The starting design is an 84-residue minibinder modelled against LolD, the ATP-binding protein of the bacterial lipoprotein-releasing system.

Starting design: MSYEFKFTPIVLKFLKAQARQELDDPEDVEAVFEMLDELAEEVGLDGEVEEDEVLDRIIDKVPGGAKVAAGISEFFDLFASAQQ

Target: MFIDIKDARKHYGEGETLVNALDGVSLSLGEGRIYVILGPSGSGKSTLLNMIGGLDSLDSGEITISGRNISRSDKKKMTDYRREDVGFVFQFYNLIPDLTVQENIQVVADIAKQPMDIEEVMKALDIDKYKNRFPKELSGGQQQRVAIARALIKNPKILLCDELTGALDSRSSRSVLKFIEKVNEQFKTTIIIITHNEAIADMADTVIRIKDGQVASCIDNNSKHSAEELEL

Co-folded model of the target and the binder:
């Protein structure tokens, strides 16, 4: 499979503060799909995102992404993986305030080996008309679309979105999720959305529920809703 | 082996923005800006530079340079890919 996770375990703390953040997680996920990982606060969903994203290492188990084992603690390999294959979108935009929309994206394009076409990406996310604006001149939804463009421009294999609509109202959230669908359709990028918002699950190809560091369910969604239809 | 990247005008602007964000002392900010401008002239527009060389110069230039370098490294790790 494109993503294979086998008996992944991760703990933090000791004694009274011990948390088994991942407690035997196994998943096999195909490429080119939209996945939603749902769970309440403390479920392990953010820890799972960090492991898939190569931001931290497992205590035991294995993760293989596109045939590459990323669970080994070789820092060079993990940095290569993050830089080449992963685009991150976080709840907070982390845009560089002194750079314009285009410049925030272009910095990443200038560093990437084989970037996407910046005009194509900006048009796909409907931000080309704001390219000379600064982040503070944009709505939250517009800023998040710039962050998605920045994550996408390096041509990643996986787009990891951590509570990407958490700072947005319902209308802006729906708009951002609509462009996530467009990105998946246009670029075939595998997209993983981590959220506690149950309504977002309706747009996913597969819904994964995490509870107490374990997979509670992994269910294909045969009746997907478009992002426009979501009750956020 | 350190990663290389093109030292474009926009990358230069980004590096300066990171220094301004992390450094409190205006004199330290200006010292880093001057060093980055000198490096850009040495490399030439669109010339390539090693990431570690840029980070090391920042670390050595000012107190707090290590914090600036860490922020730049984190940005590259999260948002950019570089040539090996």
């Amino acid at each position: 499979m494109f993503i294979d996770i086998k008996d992944a375990r991760k703990h933090y703390g000791e004694g009274e503060t011990l948390v088994n953040a991942l407690d035997g997680v196994s998943l096999s996920l195909g490429e080119g799909r939209i996945y939603v990982i749902l769970g309440p606060s403390g479920s392990g969903k953010s820890t799972l995102l960090n492991m898939i994203g190569g931001l931290d290492s497992l205590d035991s188990g294995e993760i293989t992404i596109s045939g590459r084992n990323i669970s080994r603690s070789d820092k060079k390999k993990m940095t290569d993986y993050r830089r080449e294959d992963v685009g991150f979108v976080f709840q907070f935009y982390n845009l560089i305030p002194d750079l314009t929309v285009q410049e925030n994206i272009q910095v990443v394009a200038d560093i990437a080996k084989q970037p996407m076409d910046i005009e194509e990406v900006m048009k796909a996310l409907d931000i080309d008309k704001y390219k000379n604006r600064f982040p503070k001149e944009l709505s939250g939804g517009q800023q998040q679309r710039v962050a998605i463009a920045r994550a996408l421009i390096k041509n990643p294999k996986i787009l990891l979105c951590d509570e990407l609509t958490g700072a947005l109202d319902s209308r802006s959230s729906r708009s951002v999720l609509k462009f996530i669908e467009k990105v998946n359709e246009q670029f075939k990028t595998t997209i993983i959305i981590i959220t506690h918002n149950e309504a977002i699950a309706d747009m996913a190809d597969t819904v994964i529920r995490i509870k107490d560091g374990q997979v509670a369910s992994c269910i294909d969604n045969n009746s997907k809703h478009s992002a426009e239809e979501l009750e956020l | 082996m350190s990663y290389e990247f093109k030292f474009t005008p926009i990358v230069l602007k980004f590096l300066k923005a990171q220094a301004r964000q992390e450094l409190d002392d205006p004199e330290d900010v200006e010292a880093v800006f001057e060093m980055l401008d000198e490096l850009a002239e040495e490399v030439g527009l669109d010339g390539e530079v090693e990431e570690d060389e840029v980070l090391d110069r920042i670390i050595d230039k000012v107190p707090g340079g290590a914090k600036v370098a860490a922020g730049i490294s984190e940005f590259f790790d999260l948002f950019a890919s570089a040539q090996q």

The binder's first helix lies against LolD I96, L99, E103 and V107. Its fourth helix sets F75, F76, L78 and F79 on a largely hydrophobic surface that includes LolD F90, V108 and I111, while both chain ends approach LolD R83. All structures and outcomes here are computed, and none has been tested experimentally.

Each variant mutates the template, the best binder so far, and is compared with it. Mutations carry forward only when a variant becomes the template.

## Variant 1

Binder D77, in the fourth helix, forms salt bridges with LolD R82 and R83, while A82 in the binder's tail grazes the target. What does D77G/A82V do?

Prediction: The variant is a poorer predicted binder. G77 makes only a backbone hydrogen bond to LolD R82, and V82 has no lasting contact. Losing the salt bridges with no packing in return may explain this.

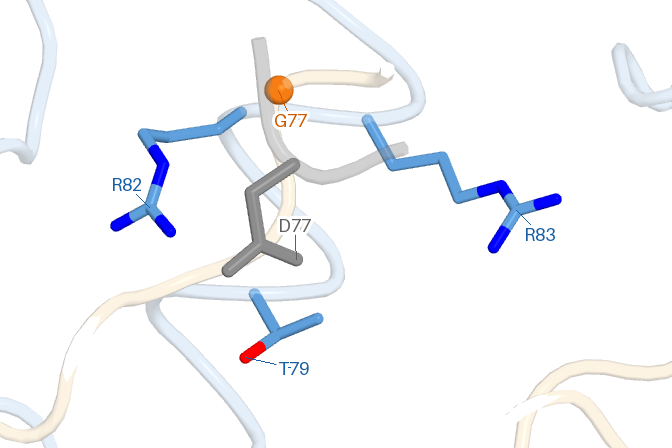
D77G beside LolD T79, R82 and R83, with the old side chain gray, the new residue orange and the target's residues blue. These views use one predicted model apiece and draw its polar contacts as dashes; some don't hold up in repeat predictions, and the text doesn't count them.

## Variant 2

Binder R20, in the first helix, brushes LolD D98. Tail residue S81 rests against LolD R83 and hydrogen-bonds to the target backbone at A112 and K113. How does R20K/S81G fare?

Prediction: The pair is predicted to be beneficial, giving a new template. K20 forms a salt bridge with LolD D98, and G81 keeps the bond to LolD A112. Either the charge pair or a more flexible tail could be responsible.

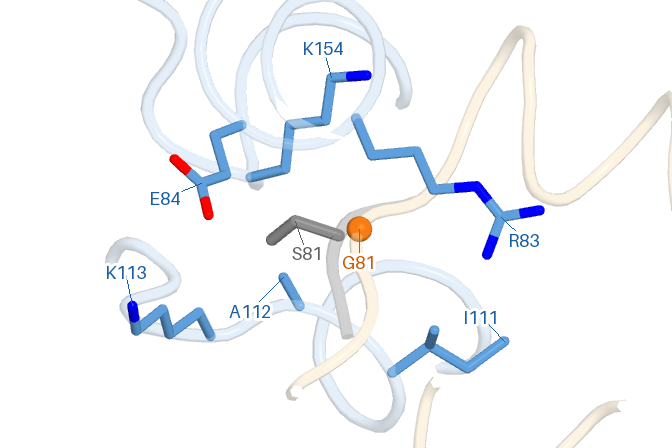
S81G near LolD R83, A112 and K113.

## Variant 3

In the first helix, K13 touches LolD L99 and pairs with its E103, while A17 skims the target. Binder L78 meets LolD F88 and F90. What follows from K13E/A17T/L78E?

Prediction: These mutations are predicted to destabilize the complex severely, and the binder can no longer be placed reliably. Plausibly, one glutamate repels LolD E103 and the other forces a charge against aromatic rings.

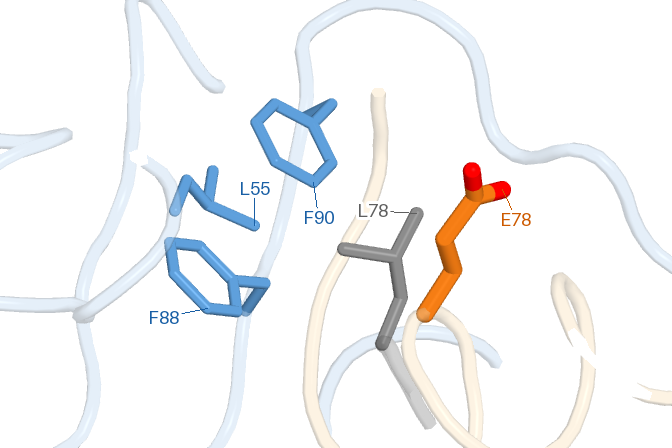
L78E with LolD L55, F88 and F90.

## Variant 4

On the binder's first strand, E4 has no lasting contact and K6 grazes LolD D110. Binder D77 pairs with LolD R82 and R83. What does E4R/K6P/D77F do?

Prediction: This is a better predicted binder and becomes the template. F77 packs against LolD L55, while P6 stays peripheral. Backbone hydrogen bonds now join binder R4 to LolD R83, binder F79 to LolD K154, and the tail to LolD R82. Together these gains probably outweigh the lost salt bridges.

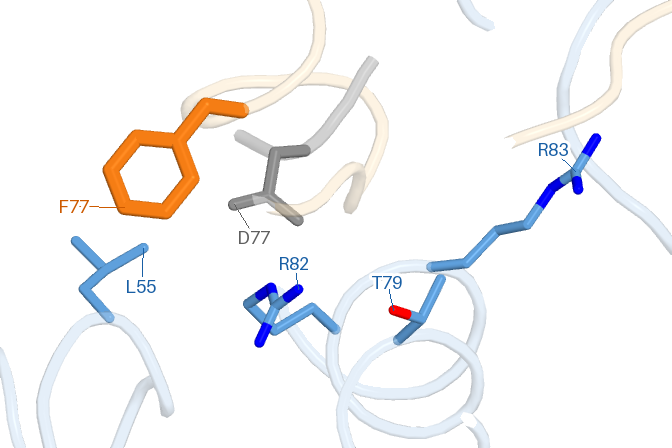
D77F among LolD L55, R82 and R83.

## Variant 5

Binder T8, just before the first helix, hydrogen-bonds to LolD D110, and nearby I10 touches LolD Q106 and V107. How does T8R/I10V compare?

Prediction: It is predicted to be deleterious. V10 retains the packing, but R8 touches LolD D110 without the hydrogen bond. Threonine's short hydroxyl may fit here better than a long, charged side chain.

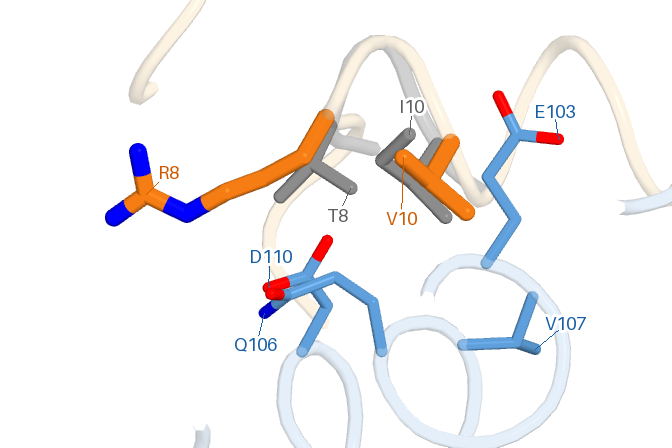
T8R/I10V facing LolD Q106, V107 and D110.

## Variant 6

Near the binder's N-terminus, Y3 lies against LolD T79 and R83, and F5 against LolD I111. What is the effect of Y3R/F5A?

Prediction: The pair is predicted to destabilize the complex. R3 brings a positive charge close to LolD R83, and A5 loses contact. Repulsion and lost aromatic packing are both likely costs.

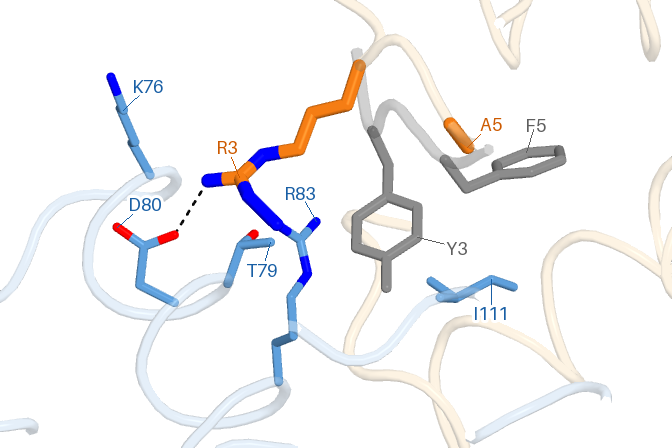
Y3R/F5A near LolD T79, R83 and I111.

## Variant 7

Binder Q21, in the first helix, brushes LolD P97, while F79 sits against LolD F90, N94 and R150. How does Q21F/F79Y fare?

Prediction: A poorer predicted binder results. F21 finds no steady partner, and Y79 hydrogen-bonds to LolD N94. That bond may not repay the cost of stripping water from the hydroxyl, though either mutation could be responsible.

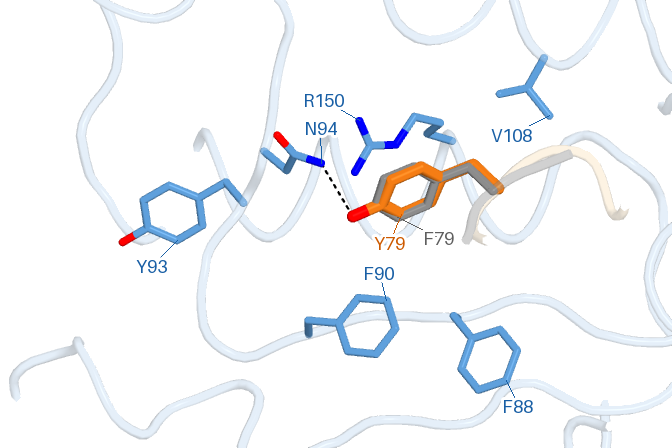
F79Y among LolD F90, N94 and R150.

## Variant 8

Binder K13 pairs with LolD E103, and tail residue Q83 touches LolD K75. What does K13S/Q83W do?

Prediction: It is predicted to be strongly deleterious. W83 adds contact with LolD T79, but S13 scarcely reaches LolD L99. Losing the lysine's salt bridge and packing seems the likelier cause.

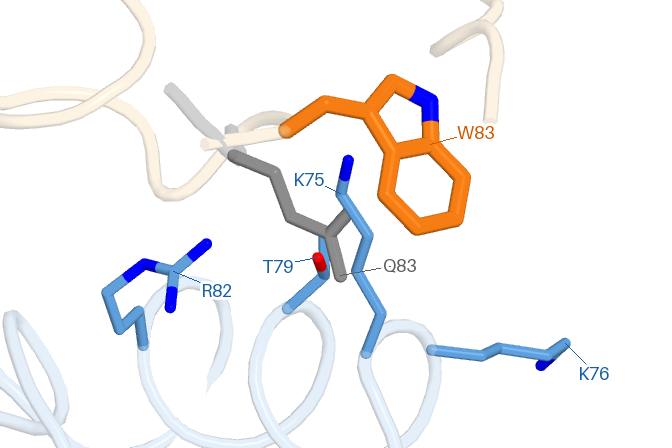
Q83W beside LolD K75 and T79.

## Variant 9

The backbones of binder R4 and G81 hydrogen-bond to LolD R83 and R82, respectively. What follows from R4P/G81E?

Prediction: The variant is a much poorer predicted binder. E81 gains a salt bridge with LolD R83, but both backbone bonds disappear, as do those from binder F79 and A82. Backbone fit appears to matter more here than an added charge pair.

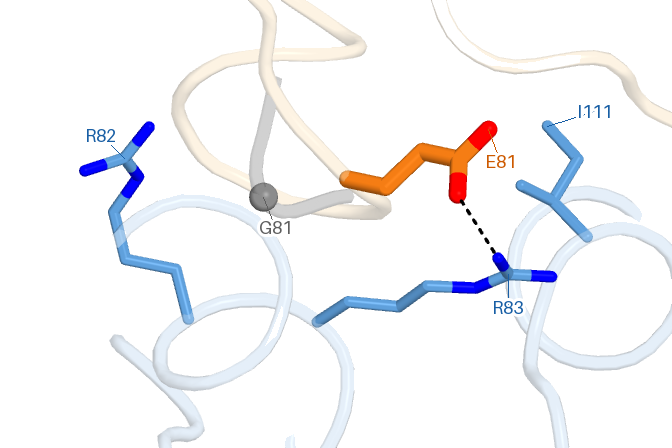
G81E with LolD R82, R83 and I111.

## Variant 10

First-helix residues Q18 and Q21 lightly touch LolD I96 and P97, respectively. How does Q18M/Q21F compare?

Prediction: The pair is predicted to be deleterious. M18 remains marginal, F21 settles against LolD P97, and binder R4 loses its backbone bond. The local contacts do not explain the decline.

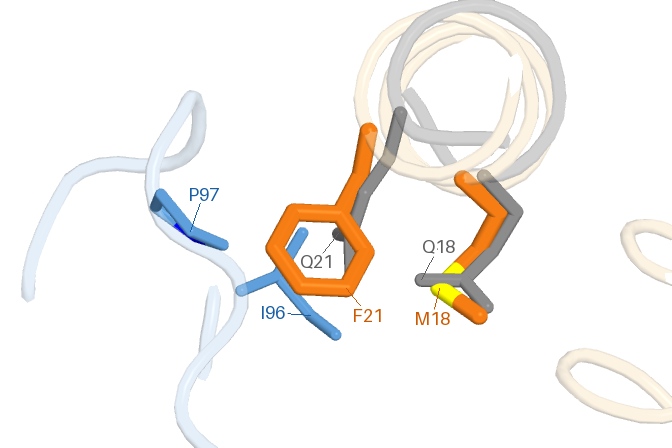
Q18M/Q21F near LolD I96 and P97.

## Variant 11

In the fourth helix, F77 meets LolD L55 and A80 meets LolD I111. What is the effect of F77L/A80E?

Prediction: It is predicted to destabilize the complex greatly. L77 still reaches LolD L55, E80 lies against LolD I111 and A112, and binder F75 and F79 lose contact with LolD I96 and F90, respectively. A charge on this hydrophobic face may shift the helix.

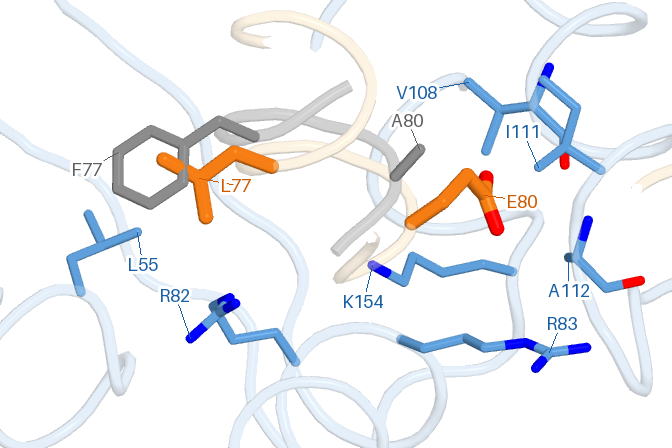
F77L/A80E among LolD L55, I111 and A112.

## Variant 12

In the binder's tail, G81 bonds through its backbone to LolD R82, and Q83 touches LolD K75. How does G81W/Q83E fare?

Prediction: This is a far poorer predicted binder. W81 leans on LolD R83 without that bond, while E83 still touches LolD K75. A bulky residue at binder position 81 probably disturbs the tail's fit.

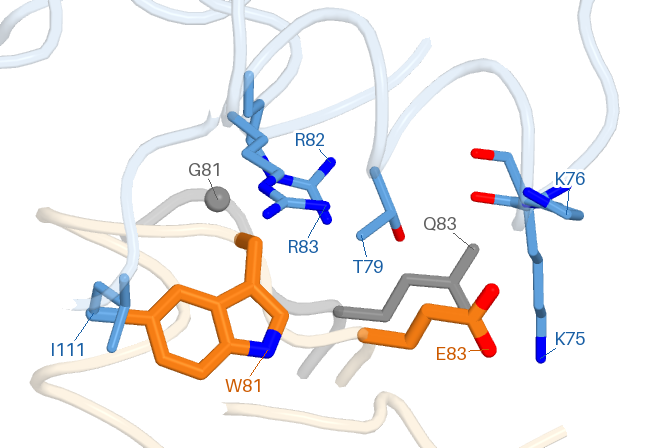
G81W/Q83E beside LolD K75, R82 and R83.

## Variant 13

Binder K13, A80 and Q83 contact LolD E103, I111 and K75, respectively. What does K13Y/A80I/Q83E do?

Prediction: The combination is predicted to be deleterious. Y13 keeps the packing and bonds to the backbone of LolD D98, I80 also reaches LolD V108, and E83 hardly makes contact. The additions may not compensate for the lysine's lost salt bridge.

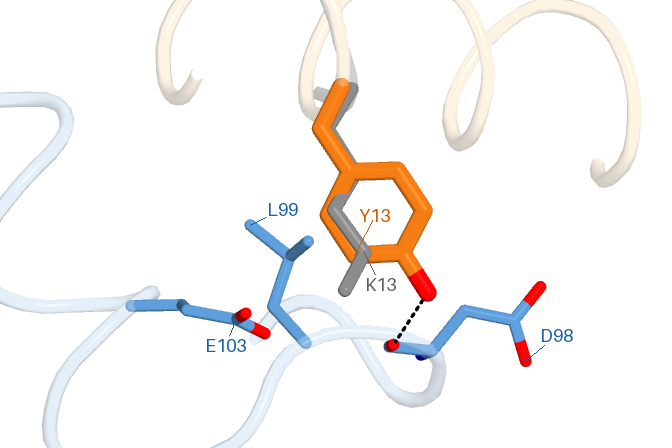
K13Y with LolD D98, L99 and E103.

## Variant 14

In the first helix, I10 touches LolD Q106 and V107, and F14 covers LolD I96 and V107. What follows from I10Y/F14M?

Prediction: The pair is predicted to be neutral, and the template stays. Y10 lies along LolD E103, Q106 and D110, while M14 covers LolD I96, L99 and V107. This surface seems to accept alternative packing.

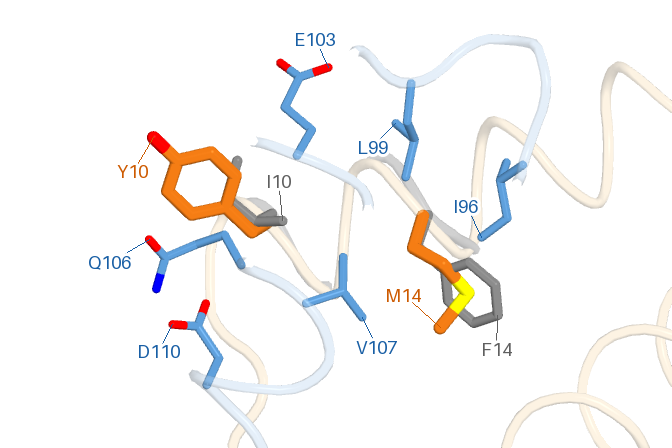
I10Y/F14M facing LolD I96, Q106 and V107.

## Variant 15

Binder E51, in the third helix, began paired with LolD R83 but now lacks a steady partner. Binder Q83 touches LolD K75. How does E51L/Q83P compare?

Prediction: The variant is predicted to stabilize the complex and becomes the template. L51 stays off the interface, and P83 rests against LolD T79. Proline may steady the tail, although an indirect effect of L51 is possible.

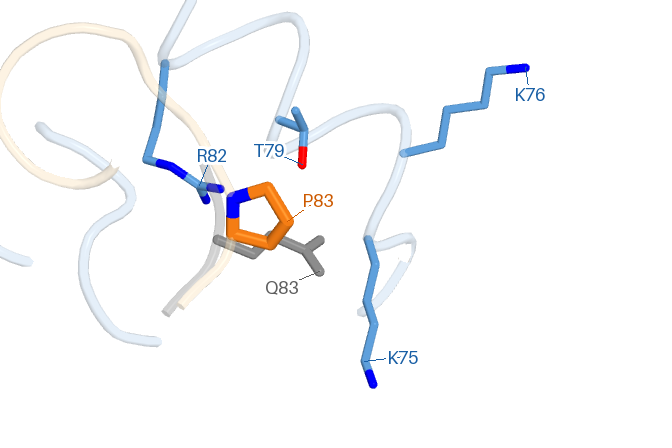
Q83P near LolD K75 and T79.

## Variant 16

Binder K20 now only grazes LolD D98, while binder F77 and G81 engage LolD L55 and R82. What does restoring the starting residues with K20R/F77D/G81S do?

Prediction: The reversal is predicted to be highly deleterious. R20 stays marginal, D77 pairs with LolD R82, and S81 touches LolD R83. Losing the phenylalanine's packing and the glycine's backbone bond is the probable cause.

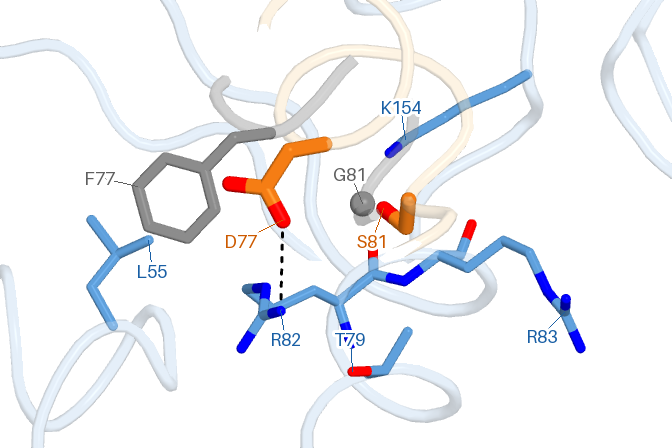
F77D/G81S among LolD L55, R82 and R83.

## Variant 17

Binder M1 touches LolD K75 and K76, I10 meets LolD Q106 and V107, and F79 contacts LolD F90, N94 and R150. How does M1R/I10T/F79H fare?

Prediction: The set is predicted to be neutral and is not kept. R1 loses contact, T10 preserves the packing, and H79 still meets LolD F90 and R150. Another flat ring can apparently serve here.

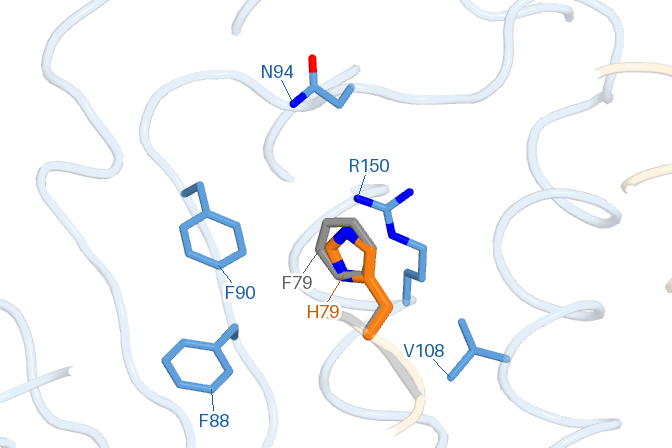
F79H beside LolD F90, N94 and R150.

## The resulting design

Variant 15 is the best overall and a far better predicted binder than the start. It carries E4R/K6P/R20K/E51L/D77F/S81G/Q83P.

Final design: MSYRFPFTPIVLKFLKAQAKQELDDPEDVEAVFEMLDELAEEVGLDGEVELDEVLDRIIDKVPGGAKVAAGISEFFFLFAGAPQ

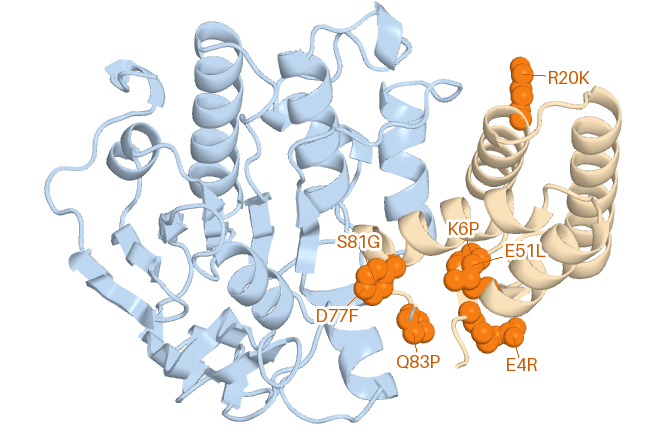
The final complex, with LolD pale blue, the binder pale orange and side chains that differ from the start as orange spheres.

## What LolD asks of a binder

Because mutations always came in groups, preferences at single positions are inferences. The predictions favor a hydrophobic fourth helix, with F75, F76, F77, L78 and F79 covering LolD L55, F90, I96, V108 and I111, and a small alanine at binder position 80. Earlier in the chain, they favor aromatic residues at 3 and 5, threonine at 8 for LolD D110, and lysine at 13 for LolD E103. In the tail, glycine at 81 appears to let the backbone bond to LolD R82, and proline suits 83.

Binder positions 10 and 14 tolerate some substitutions that preserve packing. The predictions argue against acidic residues on the fourth helix's contact face, a positive charge at binder position 3, phenylalanine at 21, replacing K13, and anything larger than glycine at 81.